User: The target is the molybdopterin synthase catalytic subunit from a Planctomycetota bacterium.

Target sequence: MPLPADLALERGRFELRATALEPEQLARRVVHPACGAVATFSGTARDHSRGRVVVRLEYEAYAEMVEAEMARIFDDCRRELGLPAAEDARLPEQHLRMLVEHRVGSVPIGAPAVAIAVAAPHRERAFAACRFLIDTLKQRLPIWKKEVYADGSAWIGERP

Starting binder: LLLNPFSYKRGGSGMSERARREAFAKFIEKLKERGMSEDEIEWLEKLFEEILPFAREEARKARR

Folding the sequences together gives this model.
């Protein structure tokens, strides 16, 4: 069964996008009257890596596995912060709204490859959740990154 | 290099466990043909086994 829209953000929502990410849109989408803090992160493509000049990144994802693993990461995030499962949260101080998008396909230098927005009652939870999400997804998501270099060579890595 | 046969696929929530395993095995074969390291293949295989029961449990929870 589909979850109500508010519950979906409390459980955490993740999307793979083939188009440019707009991190400010994510920030607006997590806003809630009981949340006094919004934290964001944007991972952008850098023009150098491994001693080489990078002209673009390319990302591929096994969508079903990424979606399932990201759902587990959202659950872990709430647990690490001492929060009940989203469907059991009953108090305004228990809010944690989480939205993550990762781009697939070609990502030009300077463009976001990943964007995160978190809303929480206060800034400490918002920052902690945002940091947990980016650190954990870089470690656990099966997303393939290809770095395309100026000299025509490339490198393929497994985890961001 | 696009090696993921399920990229951008929607509606995958209805796949049987057997169908998922067959698709994953084909995906692993393609990664091996492209020279992906054995360590990365093992990591992917381990992750697949970890999430399969989670995916079934989440589907069961969603029915409530």
């Amino acid at each position: 069964m589909p979850l109500p829209a508010d519950l979906a953000l409390e459980r955490g929502r993740f999307e793979l996008r083939a188009t440019a990410l707009e991190p400010e849109q994510l920030a607006r989408r997590v806003v809630h009257p009981a949340c006094g803090a919004v934290a964001t992160f944007s991972g952008t493509a850098r023009d150098h890596s491994r001693g080489r000049v990078v002209v673009r990144l390319e990302y591929e994802a096994y969508a079903e596995m990424v979606e399932a693993e990201m759902a587990r990461i959202f659950d872990d995030c709430r647990r690490e912060l001492g929060l009940p499962a989203a469907e059991d949260a009953r108090l305004p101080e228990q809010h944690l709204r989480m939205l993550v998008e990762h781009r697939v396909g070609s990502v030009p230098i300077g463009a976001p490859a990943v964007a995160i927005a978190v809303a929480a009652p206060h800034r400490e939870r918002a920052f902690a959740a945002c940091r947990f999400l980016i650190d954990t997804l870089k470690q656990r998501l099966p997303i393939w990154k290809k770095e395309v270099y100026a000299d025509g060579s490339a490198w393929i890595g497994e985890r961001p | 290099l696009l090696l993921n046969p399920f990229s951008y696929k929607r509606g995958g929530s209805g796949m049987s466990e057997r169908a998922r395993r067959e698709a994953f095995a084909k995906f692993i074969e393609k990664l091996k043909e492209r020279g992906m390291s054995e360590d990365e293949i093992e990591w992917l295989e381990k992750l697949f086994e970890e999430i399969l029961p989670f995916a079934r449990e989440e589907a069961r929870k969603a029915r409530r």

Expert: Every structure and binding outcome here is computed rather than measured, with outcomes judged from the predicted interfaces.

User: Does L1A/M36F/E50M reduce the binder's affinity for the target?

Expert: Yes, predicted affinity falls, so the starting design remains the running best. In it, Leu1 touches target Ile156, Met36 rests on target Trp144, and Glu50 forms a salt bridge with target Arg72. Methionine cannot keep that bridge, but the variant has no reliable pose, leaving the cause uncertain.

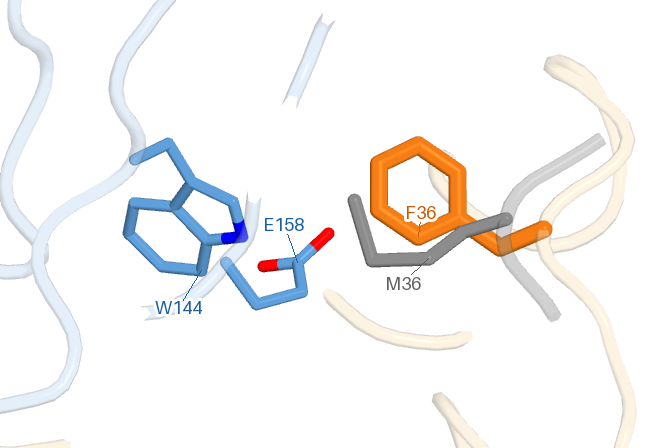
M36F near target Trp144 and Glu158, overlaid on the earlier pose, with the old side chain gray, the new one orange and target residues blue. The close-ups each come from a single predicted structure, whose polar contacts are dashed; only those that persist from model to model count as bonds in the text.

User: Is binding preserved in the Y8R/E40K/L44M variant?

Expert: Yes, essentially preserved in the prediction, and the running best stands. Binder Arg8 pairs with target Glu67. Lys40 removes a like-charge clash with target Glu158 but gives up a salt bridge to Arg159, which may cancel out. Met44 keeps leucine's contact with target Trp144 and also reaches Met65 and Pro142.

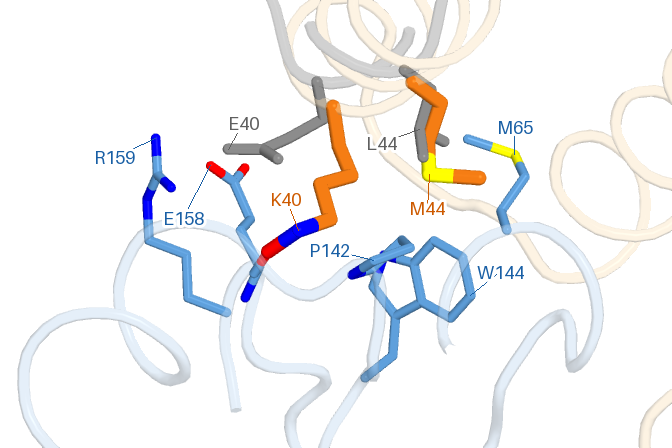
E40K/L44M with target Met65, Pro142, Trp144, Glu158 and Arg159.

User: Were the binder to carry F24L/L44E, how would it fare?

Expert: Likely worse than the running best, with no dependable pose predicted. Binder Phe24 lies against target Met65, and Leu44 against Trp144. Shrinking one and charging the other plausibly spoils this hydrophobic patch.

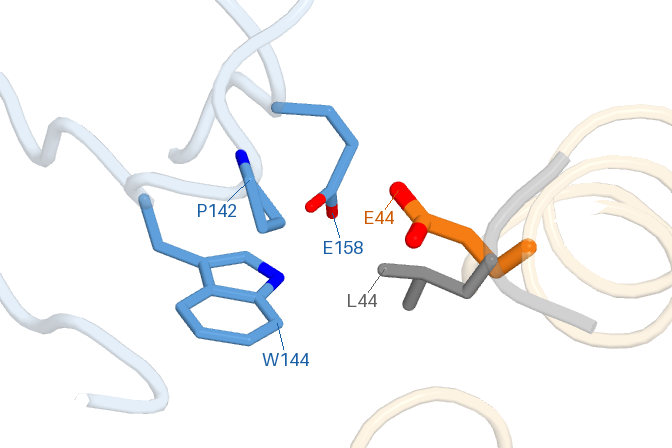
L44E, overlaid on the earlier pose, near target Pro142, Trp144 and Glu158.

User: True or false: L3F/F24D/E58K would cost the binder some binding.

Expert: True, predicted binding is lost, and the pose is uncertain. Binder Leu3 hydrogen-bonds to target Glu60 through its backbone. Lys58 would remove a repulsion from target Asp75, but Asp24 swaps the ring beside target Met65 for a charge, which may outweigh that.

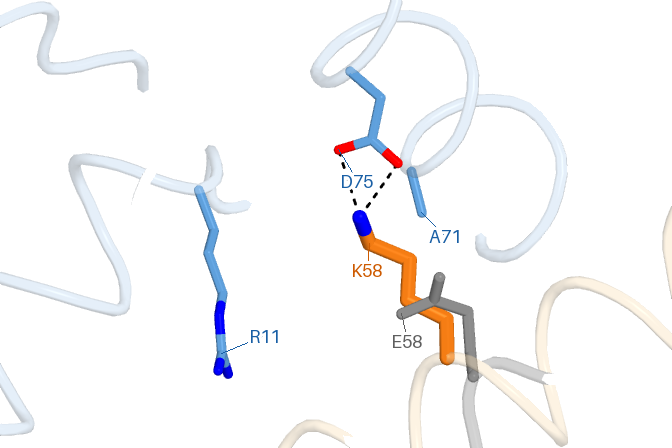
E58K near target Arg11, Ala71 and Asp75.

User: Is N4I/E40D/A62G deleterious to binding?

Expert: No, it is predicted to be neutral, and is not kept. Binder Ile4 gains contact with target Tyr62. The shorter Asp40 only grazes target Glu158, shedding both the repulsion and the Arg159 salt bridge. Binder position 62 has no lasting contact either way.

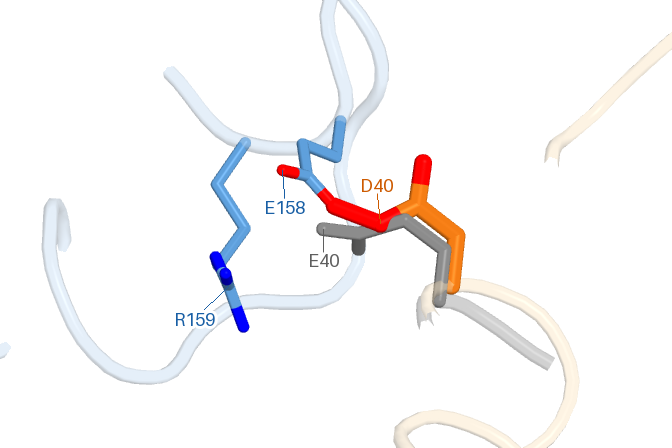
E40D beside target Glu158 and Arg159.

User: Is binding diminished in the L1I/L2V variant?

Expert: No, it is computed to be about the same, though an unreliable pose leaves doubt. The original leucines touch target Ile156 and Glu60, and whether their branched replacements do is unclear. The running best stays.

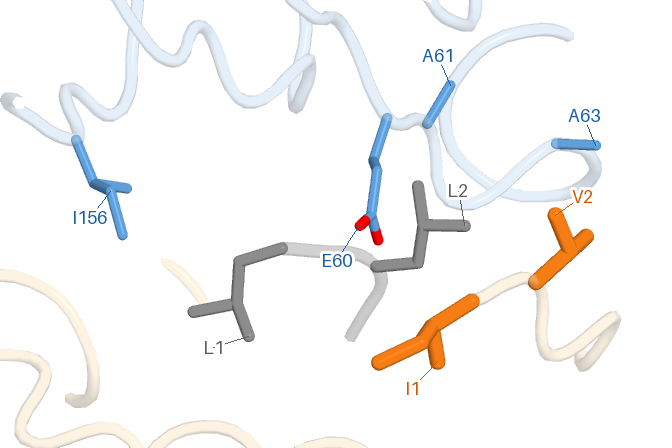
L1I/L2V, overlaid on the earlier pose, near target Glu60, Ala61, Ala63 and Ile156.

User: Does N4K/Y8F/E40I reduce affinity?

Expert: No, it raises predicted affinity and becomes the running best. Binder Lys4 lies along target Ala63 and Glu64. Where Tyr8 only brushed target Ala63, Phe8 settles against the helix at Glu67 and Ala68. Ile40 touches target Glu158 without an opposing acid's repulsion. Binder Leu1 also gains backbone hydrogen bonds with target Tyr59 and Ala61. Any of these could contribute.

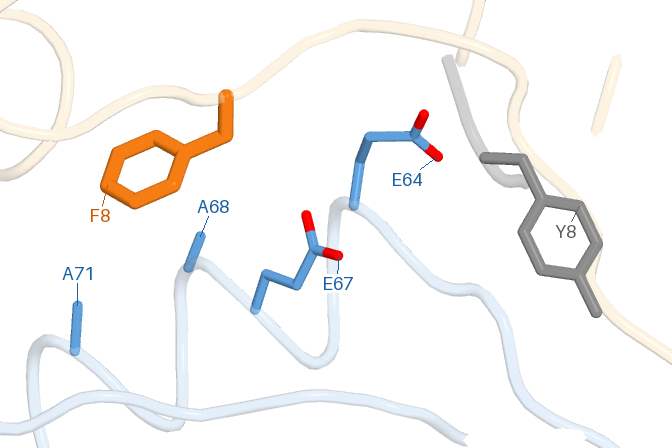
Y8F, with the old binder overlaid on the new pose, beside target Glu64, Glu67, Ala68 and Ala71.

User: Is binding preserved in the L1H/A55I variant?

Expert: Preserved and improved in the prediction, so both replacements carry forward. Binder Ile55, in the second helix, reaches target Ala68, which alanine did not. His1 still touches target Glu60 but loses the backbone hydrogen bonds, and the binder's Glu50 salt bridge also goes. The added hydrophobic contact may compensate.

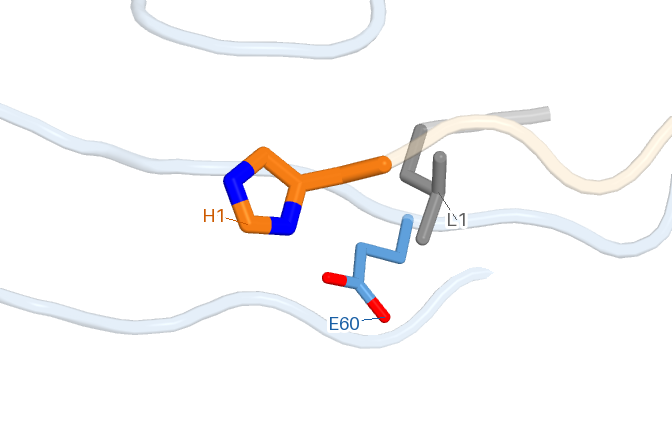
L1H beside target Glu60.

User: How would the binder fare with W43D/F48V/K61N?

Expert: Likely far worse than the running best, with no trustworthy pose. Binder Trp43 covers target Leu141, Pro142 and Arg159, a surface that a small aspartate cannot span. Phe48 and Lys61 only graze target Met65 and Glu87, respectively, so losing the tryptophan is the main suspect.

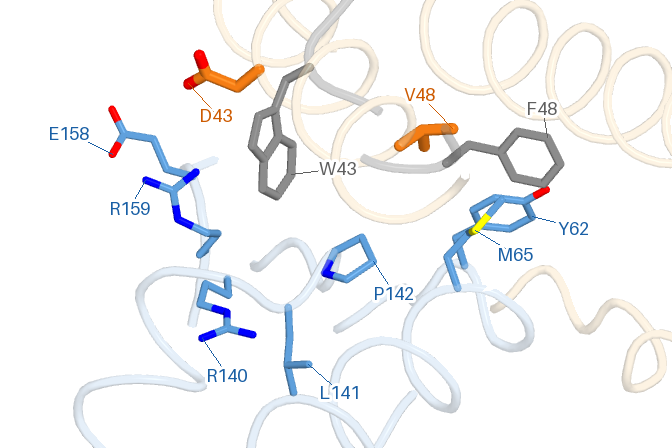
W43D/F48V near target Tyr62, Met65, Pro142 and Arg159.

User: True or false: H1L/P53E would cost some binding.

Expert: False; it gains predicted binding and becomes the running best. The restored Leu1 adds a backbone hydrogen bond to target Glu60, binder Glu50 pairs with target Arg72 again, and binder Phe8 reaches target Ala71. Glu53 makes no lasting contact. It might steady its helix better than proline, though that is an inference.

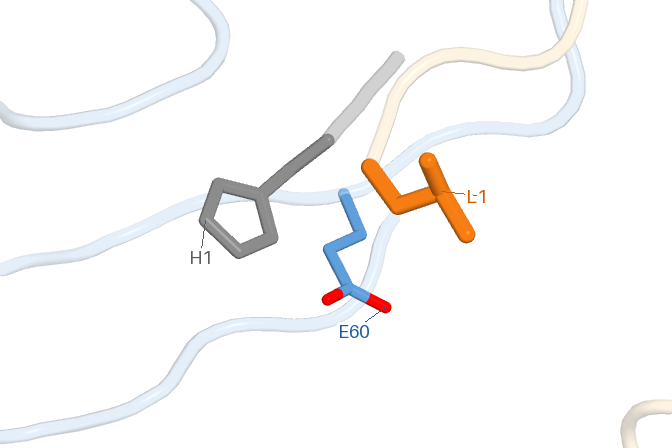
H1L beside target Glu60.

User: Is L47I/F54L deleterious?

Expert: Yes, severely so in the prediction, which finds no reliable pose. Binder Leu47 fits among target Met65, Glu69 and Pro142, while Phe54 covers Ala71 and Arg72. Both replacements remain hydrophobic, so shape probably matters: isoleucine branches nearer the backbone, and leucine lacks a flat ring.

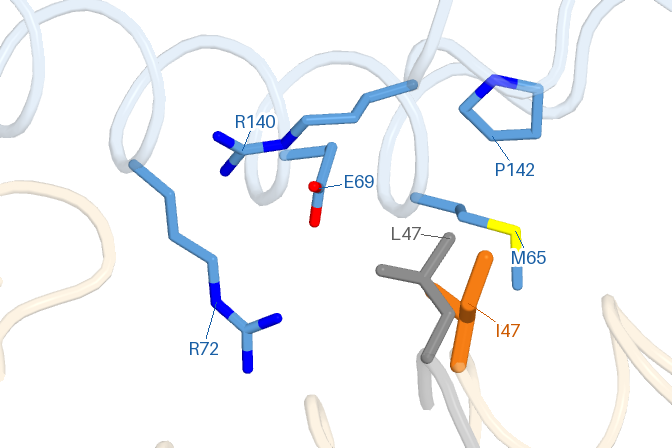
L47I among target Met65, Glu69, Arg72, Arg140 and Pro142.

User: Is binding diminished in the L1H/S37E variant?

Expert: No, predicted binding is undiminished, and the running best stays. Binder His1 leaves target Glu60 for Gly105, and Glu37 loses serine's faint contact with target Glu158. Histidine at position 1 has now accompanied both a gain and a tie, suggesting a tolerant site.

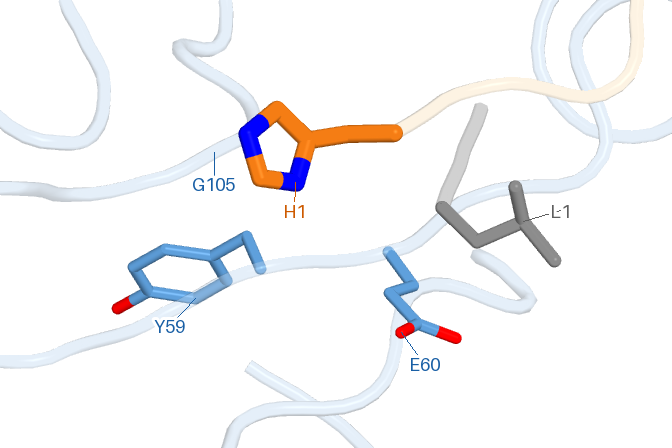
L1H near target Tyr59, Glu60 and Gly105.

User: Does S7H/M15Y/K46R reduce affinity?

Expert: No, computed affinity rises, making this the running best. Binder Ser7 scarcely reached target Glu67, whereas the longer His7 rests against it and forms a hydrogen bond. Tyr15 brushes target Glu64, and Arg46 has no lasting contact. Histidine offers the clearest explanation, but its effect is not isolated.

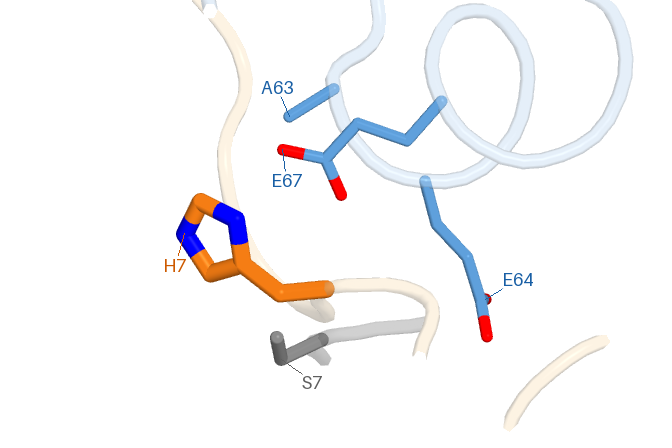
S7H beside target Ala63, Glu64 and Glu67.

User: Is binding preserved in the L47K/F54W variant?

Expert: No, it is predicted to drop. Binder Lys47 gains a salt bridge with target Glu69 and a hydrogen bond to the Arg140 backbone, but loses Met65 and sits near the positive Arg72. Trp54 keeps phenylalanine's contacts and adds target Ala68. Binder Met36 and Ser37 also lose target Glu158. The new polar bonds may not repay the lost hydrophobic fit.

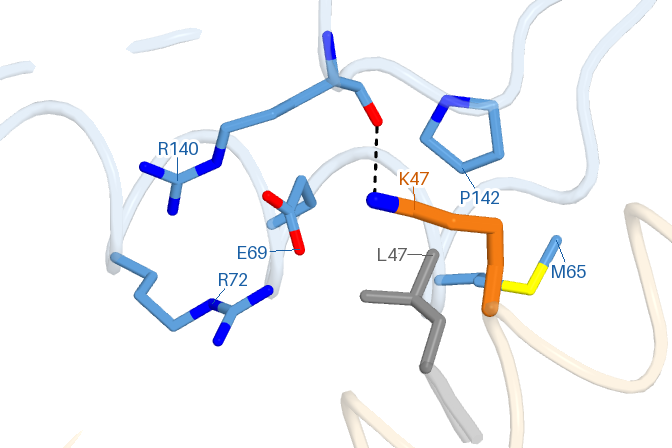
L47K among target Met65, Glu69, Arg72, Arg140 and Pro142.

User: How would the binder fare with F27T/S37R/W43T?

Expert: Likely worse than the running best. Binder Phe27 lies against target Tyr62 and Trp144, and Trp43 against Arg140, Pro142 and Pro160. The small threonines merely graze target Tyr62 and Arg159. Arg37 gains a salt bridge to target Glu158, apparently too little to offset the missing rings.

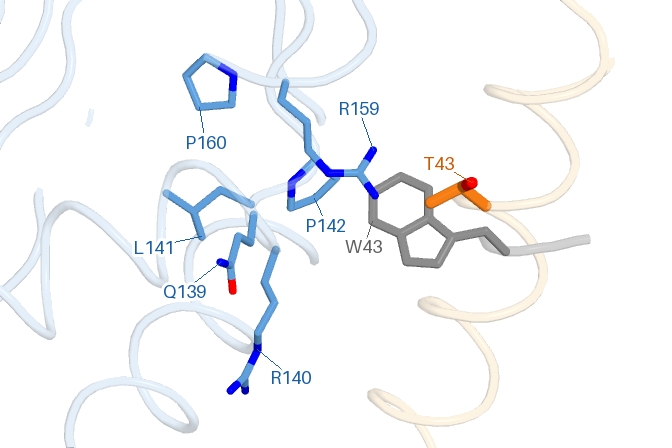
W43T near target Arg140, Pro142, Arg159 and Pro160.

User: True or false: R10K/L47I would cost some binding.

Expert: True, much predicted binding is lost, and the running best stands. Binder Lys10 keeps the salt bridge to target Asp75 but loses arginine's hydrogen bond to the Ala71 backbone. Ile47 keeps target Met65 but loses Glu69 and Pro142. Both variants containing Ile47 fare far worse, which implicates it, although it never appears alone.

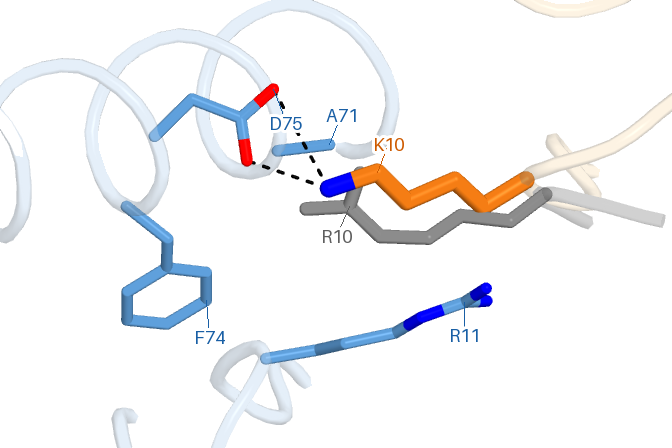
R10K near target Arg11, Ala71, Phe74 and Asp75.

User: Which design is best overall?

Expert: The one from the S7H/M15Y/K46R step, which is predicted to bind far better than the start, with a confident interface. Altogether it carries N4K/S7H/Y8F/M15Y/E40I/K46R/P53E/A55I.

Final binder: LLLKPFHFKRGGSGYSERARREAFAKFIEKLKERGMSEDIIEWLERLFEEILEFIREEARKARR

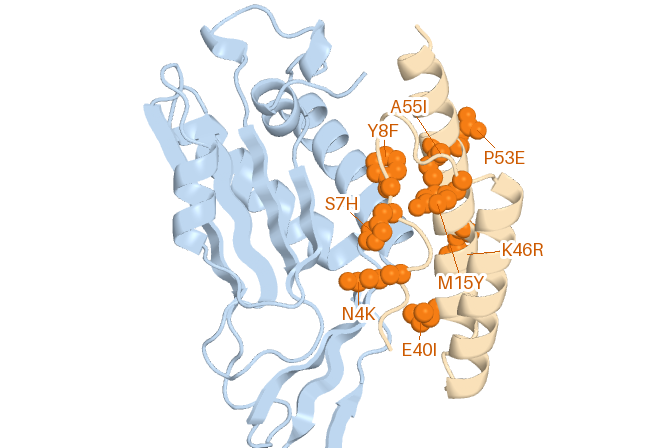
The whole final complex, with the target pale blue, the binder pale orange and side chains that differ from the start as orange spheres.

User: What does this target want from a binder?

Expert: The predictions favor a hydrophobic core over target Tyr62, Met65, Pro142 and Trp144. That means aromatic rings at binder positions 24, 27 and 43, leucine at 47, and leucine or methionine at 44. Along the target helix from Glu67 to Arg72, they favor phenylalanine at binder positions 8 and 54 and a hydrogen-bonding histidine at 7.

At the rim, the best design pairs binder Arg10, Arg20, Arg34 and Glu50 with target Asp75, Glu64, Glu60 and Arg72, respectively, and sets uncharged Ile40 beside target Glu158. Binder position 1 is more forgiving.

Since replacements come in groups, individual effects are inferred. The predictions argue against shrinking the aromatic residues, placing charges in the core even where a salt bridge can form, and treating isoleucine as interchangeable with leucine at position 47.